# Side-chain swaps in an antibody Fv modelled against a bacterial acyl carrier protein

An acidic surface is an awkward thing to grip: its carboxylates are costly to strip of water, and the nonpolar patches between them are small. This was the problem posed by a bacterial acyl carrier protein, the target of the antibody Fv examined here. All structures and all changes in binding came from computation, not experiment.

Target sequence: MNDNEVIALIKEALDEVAPGKSAEVTLANMDMKIRDLAIDSVVTMEMVGVIEERLNTTFPDEDLAQVSKLSDLAKLIRSAS

Starting design: VH: QVQLVQSGAEVKKPGSSVKVSCKASGGTLRLGVLSWVRQAPGQGLEWMGWIKQVAGKTNYAQKFQGRVIITADESSNTAYMELNSLKSEDTAVYYCAKHKLLRDGGRSGGRVNVFDIWGQGTMVTVSS VL: DIVLTQTPLSLPVSLGDQASISCRSSQSLVDSKGNTLLHWYLQKPGQSPKLLIYKVSNRFSGVPDRFSGSGSGTDFTLKISRVEAEDLGVYFCSQIDSSNRATFGAGTKLELK

Predicted structure:
């Protein structure tokens, strides 16, 4: 997946679980920490769940534990896709 | 909701090849997993293989390894299954089937992989 | 390789009967997170298979309450409390593993006496 596709997927997942937050996700701010989206851990895991459904995959818990920035999530998406 | 429409029935001679198409509408085949499953007349279902289009990966059942080629074309949103060196025992209805990852709770602990959407099937008859 | 063995292969019924279909797995279908990955499909005459029950006992969307699944380990059962004409067809148990590879039972044909 290219950068634009990964971002589109993350934005789609955010729109589903936290409407209004997806505008903050851009190519220019991929070093942004996910917690700075001001969504709690339950909503964050729901967002991950939507991504997993779209990719028909399950991310290992140890890999998810290493995700802090949007760029970390993008890397995980690429490696699992 | 995604719908899968397959190409029409085919009659083939032994030793030839067949290529069956599976076109999706209402969603994309690019993300996720698509399988091919066949059913000989009066028989059960037999999984042949899958494709992950984005990953560029395929996985084939050992029985079909070397004879089956599963491909996809993103621009037409269509997957293909080609079966080579046809024999009379390859006479079957061939289905494409889309995988779905079901969750039965708010967290990832209850996720399971199923086939939720099937094509209508394509009858392939191999006779001399 | 996982083998799913269904019994009976043919099940003649009258409408309104209770029906029971067995599926046995050659090995445990429990994944590393404790999920039991046994599913049921119905193929009505002239139609494609459709998902009926997933993960042993969960009815898929739109599946009537008269369908129930149970079992554990390697032994599983699908029950229909009151058979209706629309329930006739072939029932398959199935599993899809962590590599997305699938297997199916041979099927049980539910048909009128």
């Amino acid at each position: 997946m290219n950068d634009n596709e990964v971002i589109a997927l993350i934005k789609e997942a955010l729109d589903e679980v936290a409407p209004g937050k997806s505008a903050e996700v851009t190519l220019a701010n991929m070093d942004m920490k996910i917690r700075d989206l001001a969504i709690d851990s339950v909503v964050t895991m729901e967002m991950v769940g939507v991504i997993e459904e779209r990719l028909n995959t399950t991310f290992p818990d140890e890999d998810l534990a290493q995700v802090s920035k949007l760029s970390d999530l993008a890397k995980l998406i690429r490696s699992a896709s | 909701q995604v719908q899968l429409v397959q190409s029409g029935a085919e009659v083939k001679k032994p030793g030839s090849s067949v290529k069956v198409s599976c076109k999706a509408s209402g969603g994309t085949l690019r993300l996720g997993v698509l399988s091919w499953v066949r059913q000989a007349p009066g028989q059960g279902l037999e999984w042949m293989g899958w494709i992950k289009q984005v990953a560029g990966k395929t996985n084939y059942a050992q029985k079909f390894q070397g004879r089956v080629i599963i491909t996809a074309d993103e621009s037409s949103n269509t997957a293909y299954m080609e079966l080579n060196s046809l024999k009379s025992e390859d006479t079957a209805v061939y289905y494409c089937a889309k995988h779905k990852l079901l969750r039965d709770g708010g967290r990832s602990g209850g996720r399971v992989n199923v086939f939720d959407i099937w094509g209508q099937g394509t009858m392939v008859t191999v006779s001399s | 390789d996982i083998v799913l063995t269904q019994t009976p292969l043919s099940l003649p019924v009258s409408l309104g009967d209770q029906a029971s279909i067995s599926c046995r797995s050659s090995q445990s279908l429990v994944d590393s997170k404790g999920n039991t990955l046994l599913h049921w499909y119905l193929q009505k005459p002239g139609q494609s298979p459709k998902l009926l029950i997933y993960k042993v006992s969960n009815r898929f969307s739109g599946v009537p309450d008269r369908f129930s699944g149970s079992g554990s380990g390697t032994d599983f059962t699908l029950k229909i409390s009151r058979v209706e004409a629309e329930d006739l067809g072939v029932y398959f148990c199935s599993q899809i593993d962590s590599s997305n590879r699938a297997t199916f039972g041979a099927g049980t044909k539910l048909e009128l006496k």

Numbering is sequential along each chain. Binder residues are marked VH or VL, and unmarked residues belong to the target. Each trial was built on and compared with the working design, the best so far, and swaps were carried forward only where stated.

## 1. VH S108Y

VH Ser108, in CDR-H3, had no persistent contact with the target. With S108Y, the binder was predicted to bind less avidly. The variant could not be placed reliably on the target, and no lost contact explained the result.

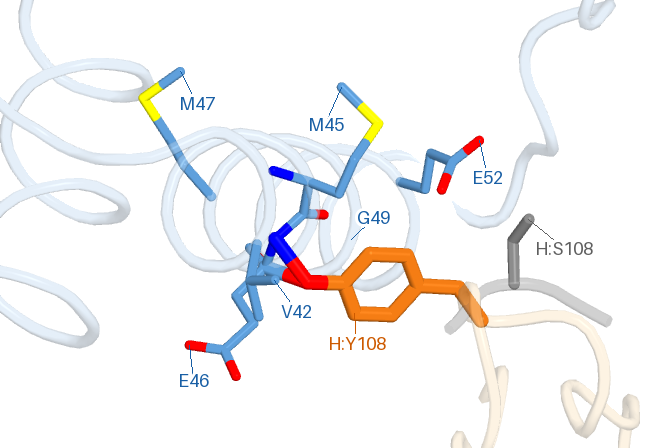
VH S108Y near Met45, Glu46 and Glu52, with the old side chain gray, the new one orange and target residues blue. Each close-up shows one of several predicted models, with close polar atoms joined by dashes; the text counts only contacts that most of the models share.

## 2. VH L101F

VH Leu101, also in CDR-H3, rested against Glu53. The L101F variant was expected to bind the target worse. Its binding geometry was uncertain, but a rigid ring may have been difficult to fit beside the glutamate.

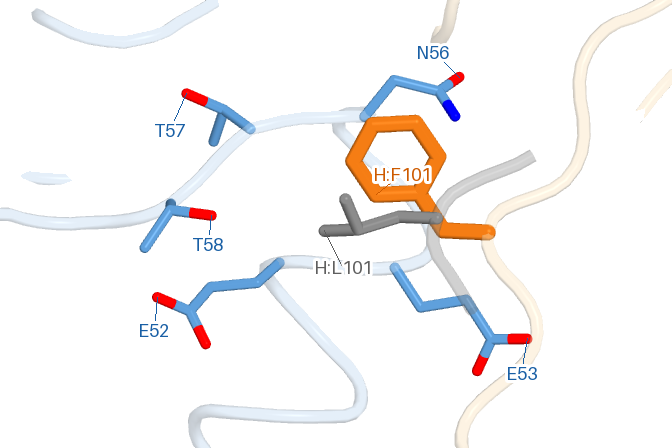
VH L101F with Glu52, Glu53 and Asn56 to Thr58.

## 3. VH L101N

The same leucine against Glu53 was replaced by a small amide. Following L101N, predicted binding was reduced. No dependable complex emerged. Asparagine presumably offered too little nonpolar surface to cover the carbon portion of the glutamate.

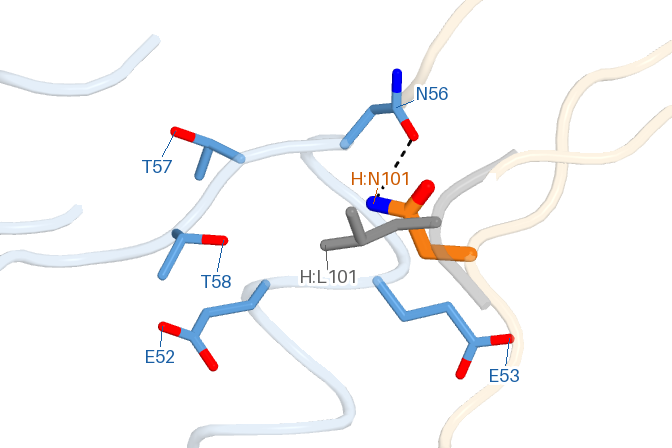
VH L101N with Glu52, Glu53 and Asn56 to Thr58.

## 4. VH H99L + L101M

In CDR-H3, VH His99 only grazed Asn56, while VH Leu101 lay against Glu53. The pair improved predicted affinity and entered the working design.

VH Met101 extended across Glu52, Glu53, Asn56 and Thr57, and the VH Leu99 backbone hydrogen-bonded to Asn56. That target residue also gained hydrogen bonds with VH Val33 and VH Asn113, and VH Leu31 reached Leu55. A flexible, unbranched nonpolar chain plausibly followed this surface better than leucine, phenylalanine or asparagine, although neither swap was tested alone.

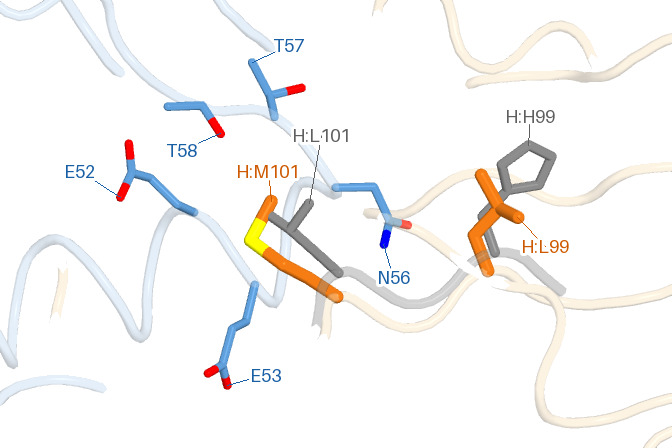
VH L101M and H99L with Glu52, Glu53 and Asn56 to Thr58.

## 5. VH G32V + M101F + G106E

VH Gly32, in CDR-H1, shared a backbone-to-backbone hydrogen bond with Arg54. VH Met101 covered Glu52, Glu53, Asn56 and Thr57, and VH Gly106 brushed Glu46. There was reason to expect much weaker binding from this combination.

The model gave no trustworthy arrangement. Crowding at the backbone bond, the return of phenylalanine and a new carboxylate near Glu46 were all possible causes.

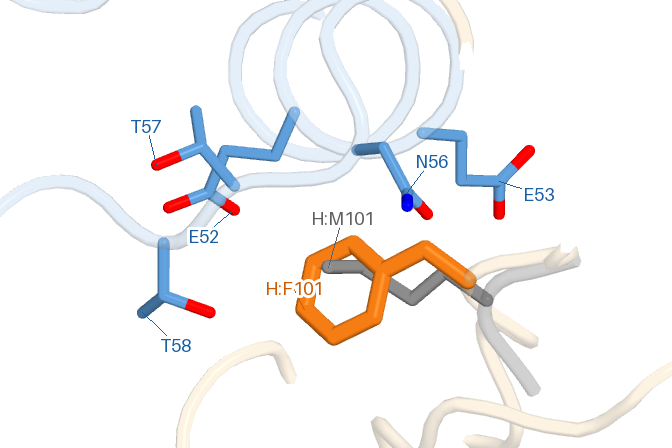
VH M101F with Glu52, Glu53 and Asn56 to Thr58.

## 6. VH G32D

Here only VH Gly32, the backbone partner of Arg54, was changed. G32D amounted to a predicted downgrade, and the position of the binder became unclear. Although aspartate could in principle pair with arginine, the close backbone approach may have left little room for any side chain.

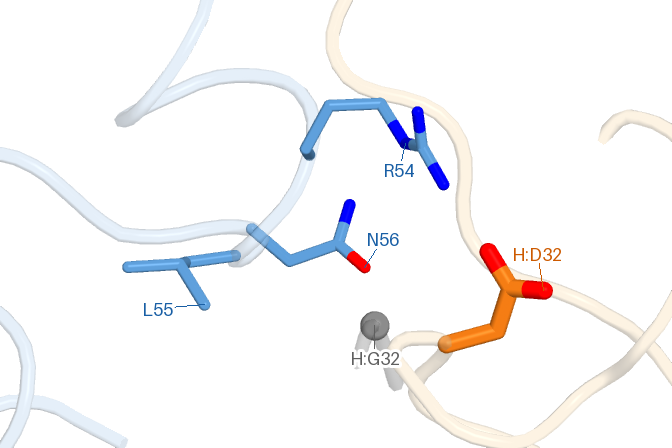
VH G32D with Arg54, Leu55 and Asn56.

## 7. VH L31D

VH Leu31, in CDR-H1, touched Met1, Arg54 and Leu55. With L31D, the binder was expected to bind far less avidly. No credible docking was obtained. The swap probably removed useful hydrophobic cover while bringing negative charge toward an acidic protein.

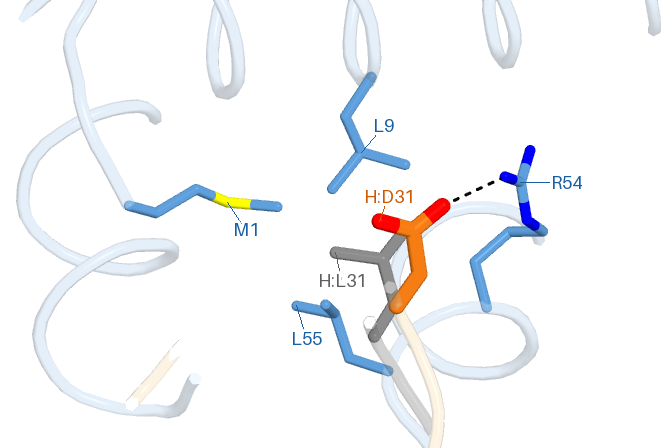
VH L31D with Met1, Leu9, Arg54 and Leu55.

## 8. VH L31W + VL A102G

VH Leu31 again began against Met1, Arg54 and Leu55, whereas VL Ala102, in CDR-L3, made no lasting target contact. The variant was predicted to bind better, and both swaps were kept.

VH Trp31 spread over Met1, Glu5, Ala8, Leu9, Glu12 and Arg54 and hydrogen-bonded to Glu12. In CDR-H2, VH Val54 met Glu5, VH Ala55 met Ser81, and VH Lys57 bonded to the Ser81 backbone. The salt bridge from VH Arg30 to Glu5 was lost. Because VL Gly102 stayed out of contact, the indole, a broad nonpolar face with an NH donor, was the likelier contributor, though it was not isolated.

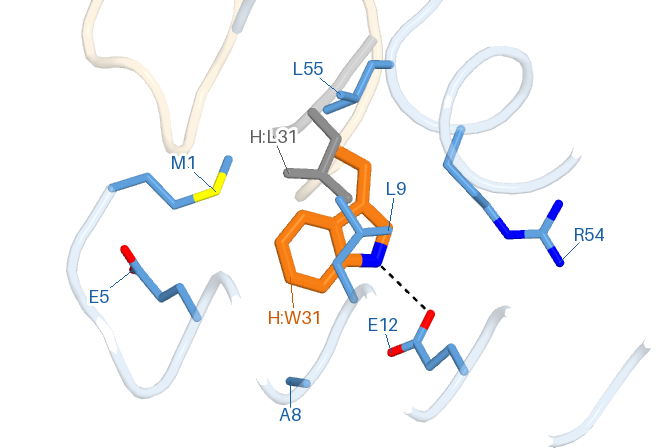
VH L31W with Met1, Glu5, Ala8, Leu9, Glu12, Arg54 and Leu55.

## 9. VH V54I + K57N + N113R

VH Val54 touched Met1 and Glu5, and VH Lys57 bonded to the Ser81 backbone. VH Asn113, in CDR-H3, hydrogen-bonded to both the backbone and side chain of Asn56. Following these swaps, predicted binding was sharply reduced.

The complex was poorly defined. Arginine may have been unable to reproduce the close amide pairing, but the CDR-H2 swaps could also have been responsible.

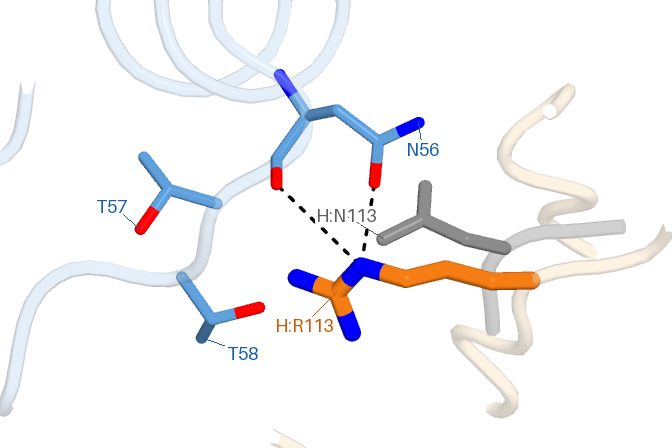
VH N113R with Asn56, Thr57 and Thr58.

## 10. VH V33P

VH Val33, in CDR-H1, lay against Asn56 and hydrogen-bonded to it through its backbone. V33P improved computed affinity and was retained.

Proline, which has no backbone NH, kept the contact but lost the hydrogen bond, so the contacts did not explain the gain. Its ring may have stiffened the loop in a shape suited to binding.

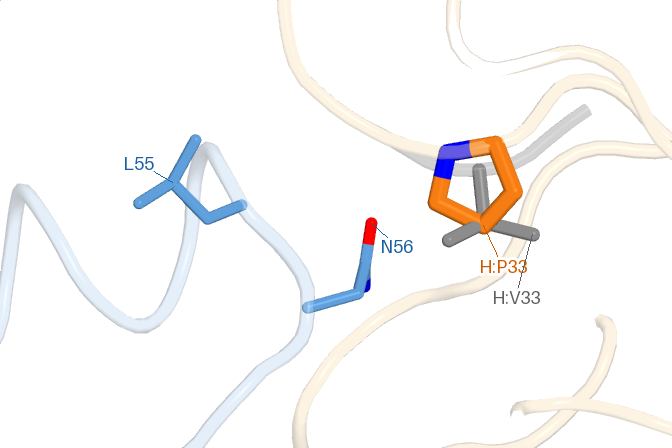
VH V33P with Leu55 and Asn56.

## 11. VH M101L + N113H

VH Met101 spanned Glu52, Glu53, Asn56 and Thr57, and VH Asn113 was hydrogen-bonded to Asn56. There was reason to expect that this pair made binding much weaker. No convincing binding mode remained. Both swaps disturbed partners of Asn56, so shorter reach at VH 101, loss of the amide at VH 113, or both may have mattered.

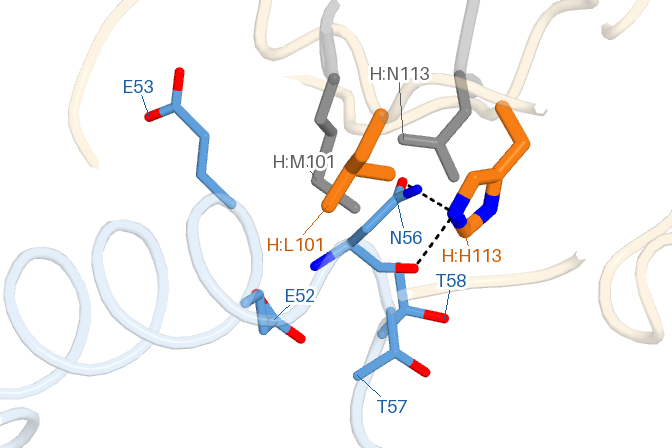
VH M101L and N113H with Glu52, Glu53 and Asn56 to Thr58.

## 12. VH A55T + K98I + R111G

VH Ala55 touched Ser81. In CDR-H3, VH Lys98 had no regular target partner, and VH Arg111 formed a salt bridge with Glu52. The set was a predicted upgrade and joined the working design.

VH Thr55 contacted Met1 as well as Ser81, VH Ile98 stayed off the target, and VH Gly111 merely skimmed Thr58. VH Arg103 now paired with Glu52, and VH Lys52 touched Ser81 and bonded to the Ala80 backbone. VH Trp31 stopped packing against Glu12 but kept its hydrogen bond, VH Val54 left Met1, and VH Lys57 lost its Ser81 bond. VH Arg111 was possibly dispensable because other arginines served Glu52, but no single swap could be credited.

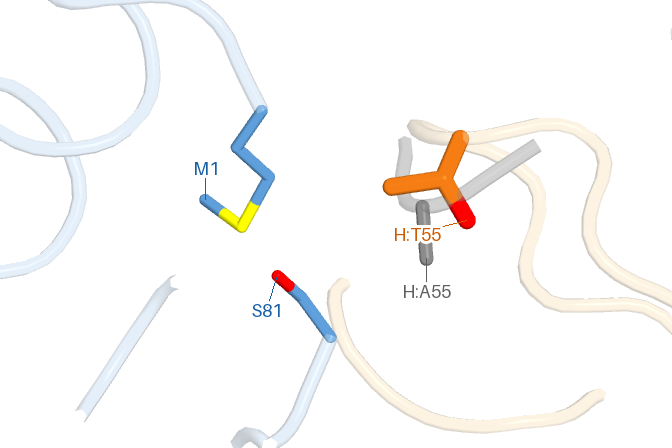
VH A55T with Met1 and Ser81.

## 13. VH G32D + R107Y

VH Gly32 held the Arg54 backbone. VH Arg107, in CDR-H3, lay along Met45, Val48, Gly49 and Glu52, formed salt bridges with Glu52 and Asp61, and bonded to the Phe59 backbone. With G32D + R107Y, the binder was predicted to bind far less avidly.

Its placement was unresolved. G32D alone had cost less in an earlier design, suggesting an added penalty from tyrosine, which cannot form those salt bridges.

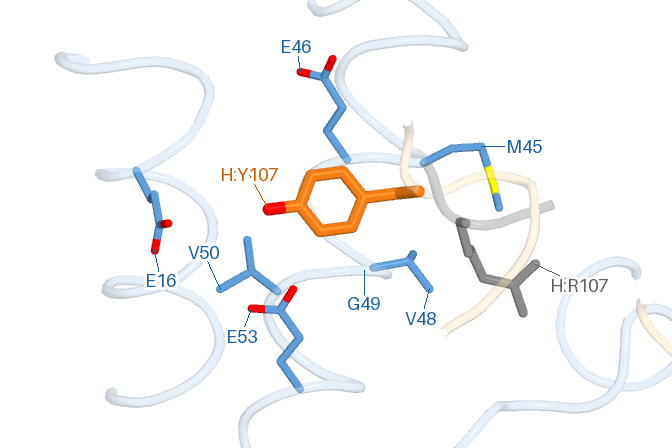
VH R107Y with Met45, Glu46, Val48, Gly49 and Glu53.

## 14. VH G32S + R103N + R107G

VH Gly32 was bonded to Arg54, VH Arg103 paired with Glu52 and Glu53, and VH Arg107 bridged Glu52 and Asp61. This variant was expected to bind much worse, and no firm orientation was found. Removing both arginines likely left the acidic cluster uncompensated, although serine may also have crowded the backbone bond.

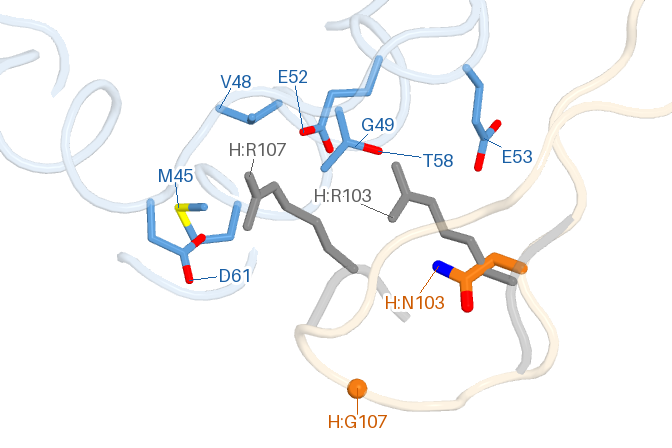
VH R107G and R103N laid onto the earlier design's pose, with Met45, Val48, Glu52, Glu53 and Asp61.

## 15. VH P33H + T55I + N113K

VH Pro33 rested on Asn56, VH Thr55 touched Met1 and Ser81, and VH Asn113 hydrogen-bonded to Asn56. Following these swaps, modelled binding was greatly reduced.

VH His33 added backbone and side-chain hydrogen bonds to Asn56, but VH Lys113 scarcely reached it and VH Leu99 lost contact with it. VH Ile55 kept only Ser81, VH Lys52 moved from the Ala80 backbone to that of Leu55, and VH Arg107 left Gly49. VH Trp31 and VH Val54 regained packing with Glu12 and Met1, respectively. The new bonds apparently could not offset a loosened CDR-H3 grip.

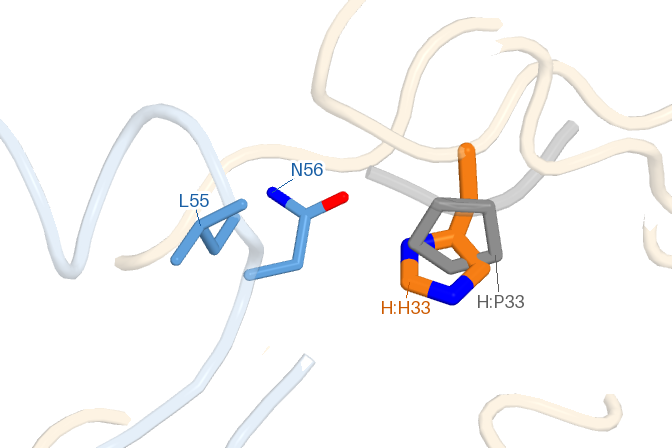
VH P33H with Leu55 and Asn56.

## 16. VH K100L + G111Y

In CDR-H3, VH Lys100 and VH Gly111 made only glancing contact with Asn56 and Thr58, respectively. The pair markedly weakened predicted affinity and yielded no reliable complex. Such slight contacts did not account for the result, but lost positive charge or a bulky ring altering the loop might have.

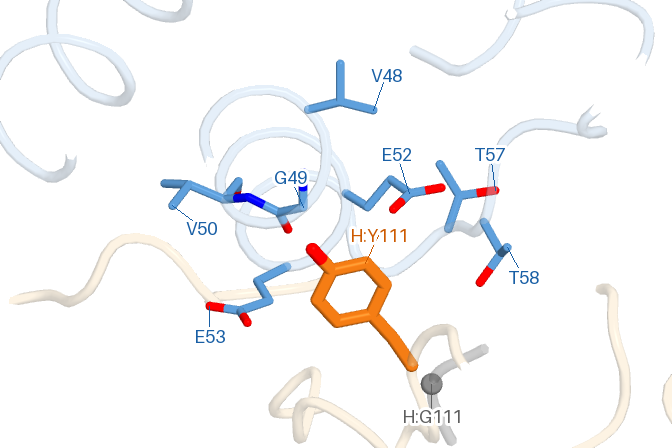
VH G111Y laid onto the earlier design's pose, with Glu52, Glu53, Thr57 and Thr58.

## The resulting design and the preferences of the site

The best design overall came from trial 12 and was predicted to bind far better than the start, with a confidently modelled interface. It carried VH L31W + V33P + A55T + K98I + H99L + L101M + R111G and VL A102G.

Final design: VH: QVQLVQSGAEVKKPGSSVKVSCKASGGTLRWGPLSWVRQAPGQGLEWMGWIKQVTGKTNYAQKFQGRVIITADESSNTAYMELNSLKSEDTAVYYCAILKMLRDGGRSGGGVNVFDIWGQGTMVTVSS VL: DIVLTQTPLSLPVSLGDQASISCRSSQSLVDSKGNTLLHWYLQKPGQSPKLLIYKVSNRFSGVPDRFSGSGSGTDFTLKISRVEAEDLGVYFCSQIDSSNRGTFGAGTKLELK

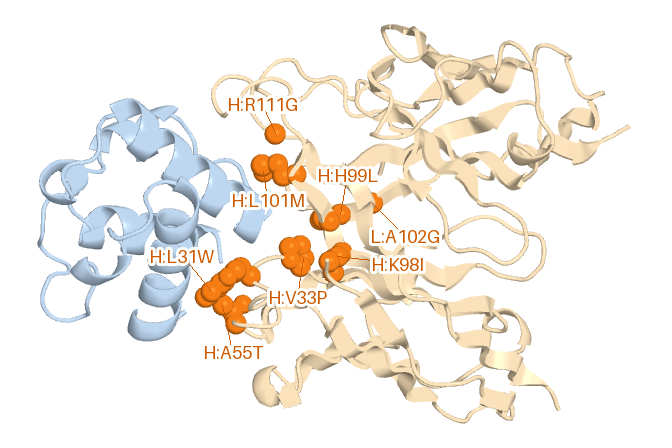
The final complex, with the target pale blue, the binder pale orange and side chains that differ from the start as orange spheres.

The predictions favored a large nonpolar side chain with a donor at VH 31, covering Met1, Ala8 and Leu9 while bonding to Glu12. They favored glycine at VH 32 against the Arg54 backbone and proline at VH 33. Asn56 was the hub, surrounded by that proline, VH Leu99, flexible VH Met101, the VH Asn113 amide and VL Asn100.

The favored design met the acidic cluster of Glu52, Glu53 and Asp61 with VH Arg103, VH Arg107 and VL Lys33, while VH Lys52 and VH Thr55 held the target's C-terminus. Not every salt bridge appeared necessary, since those of VH Arg30 and VH Arg111 disappeared in improved designs.

The predictions disfavored aspartate at VH 31 or 32, phenylalanine or asparagine at VH 101, and tyrosine at VH 108. On weaker evidence from combined swaps, they also argued against other side chains at VH 32, tyrosine at VH 111, and replacing VH Arg107 or VH Asn113.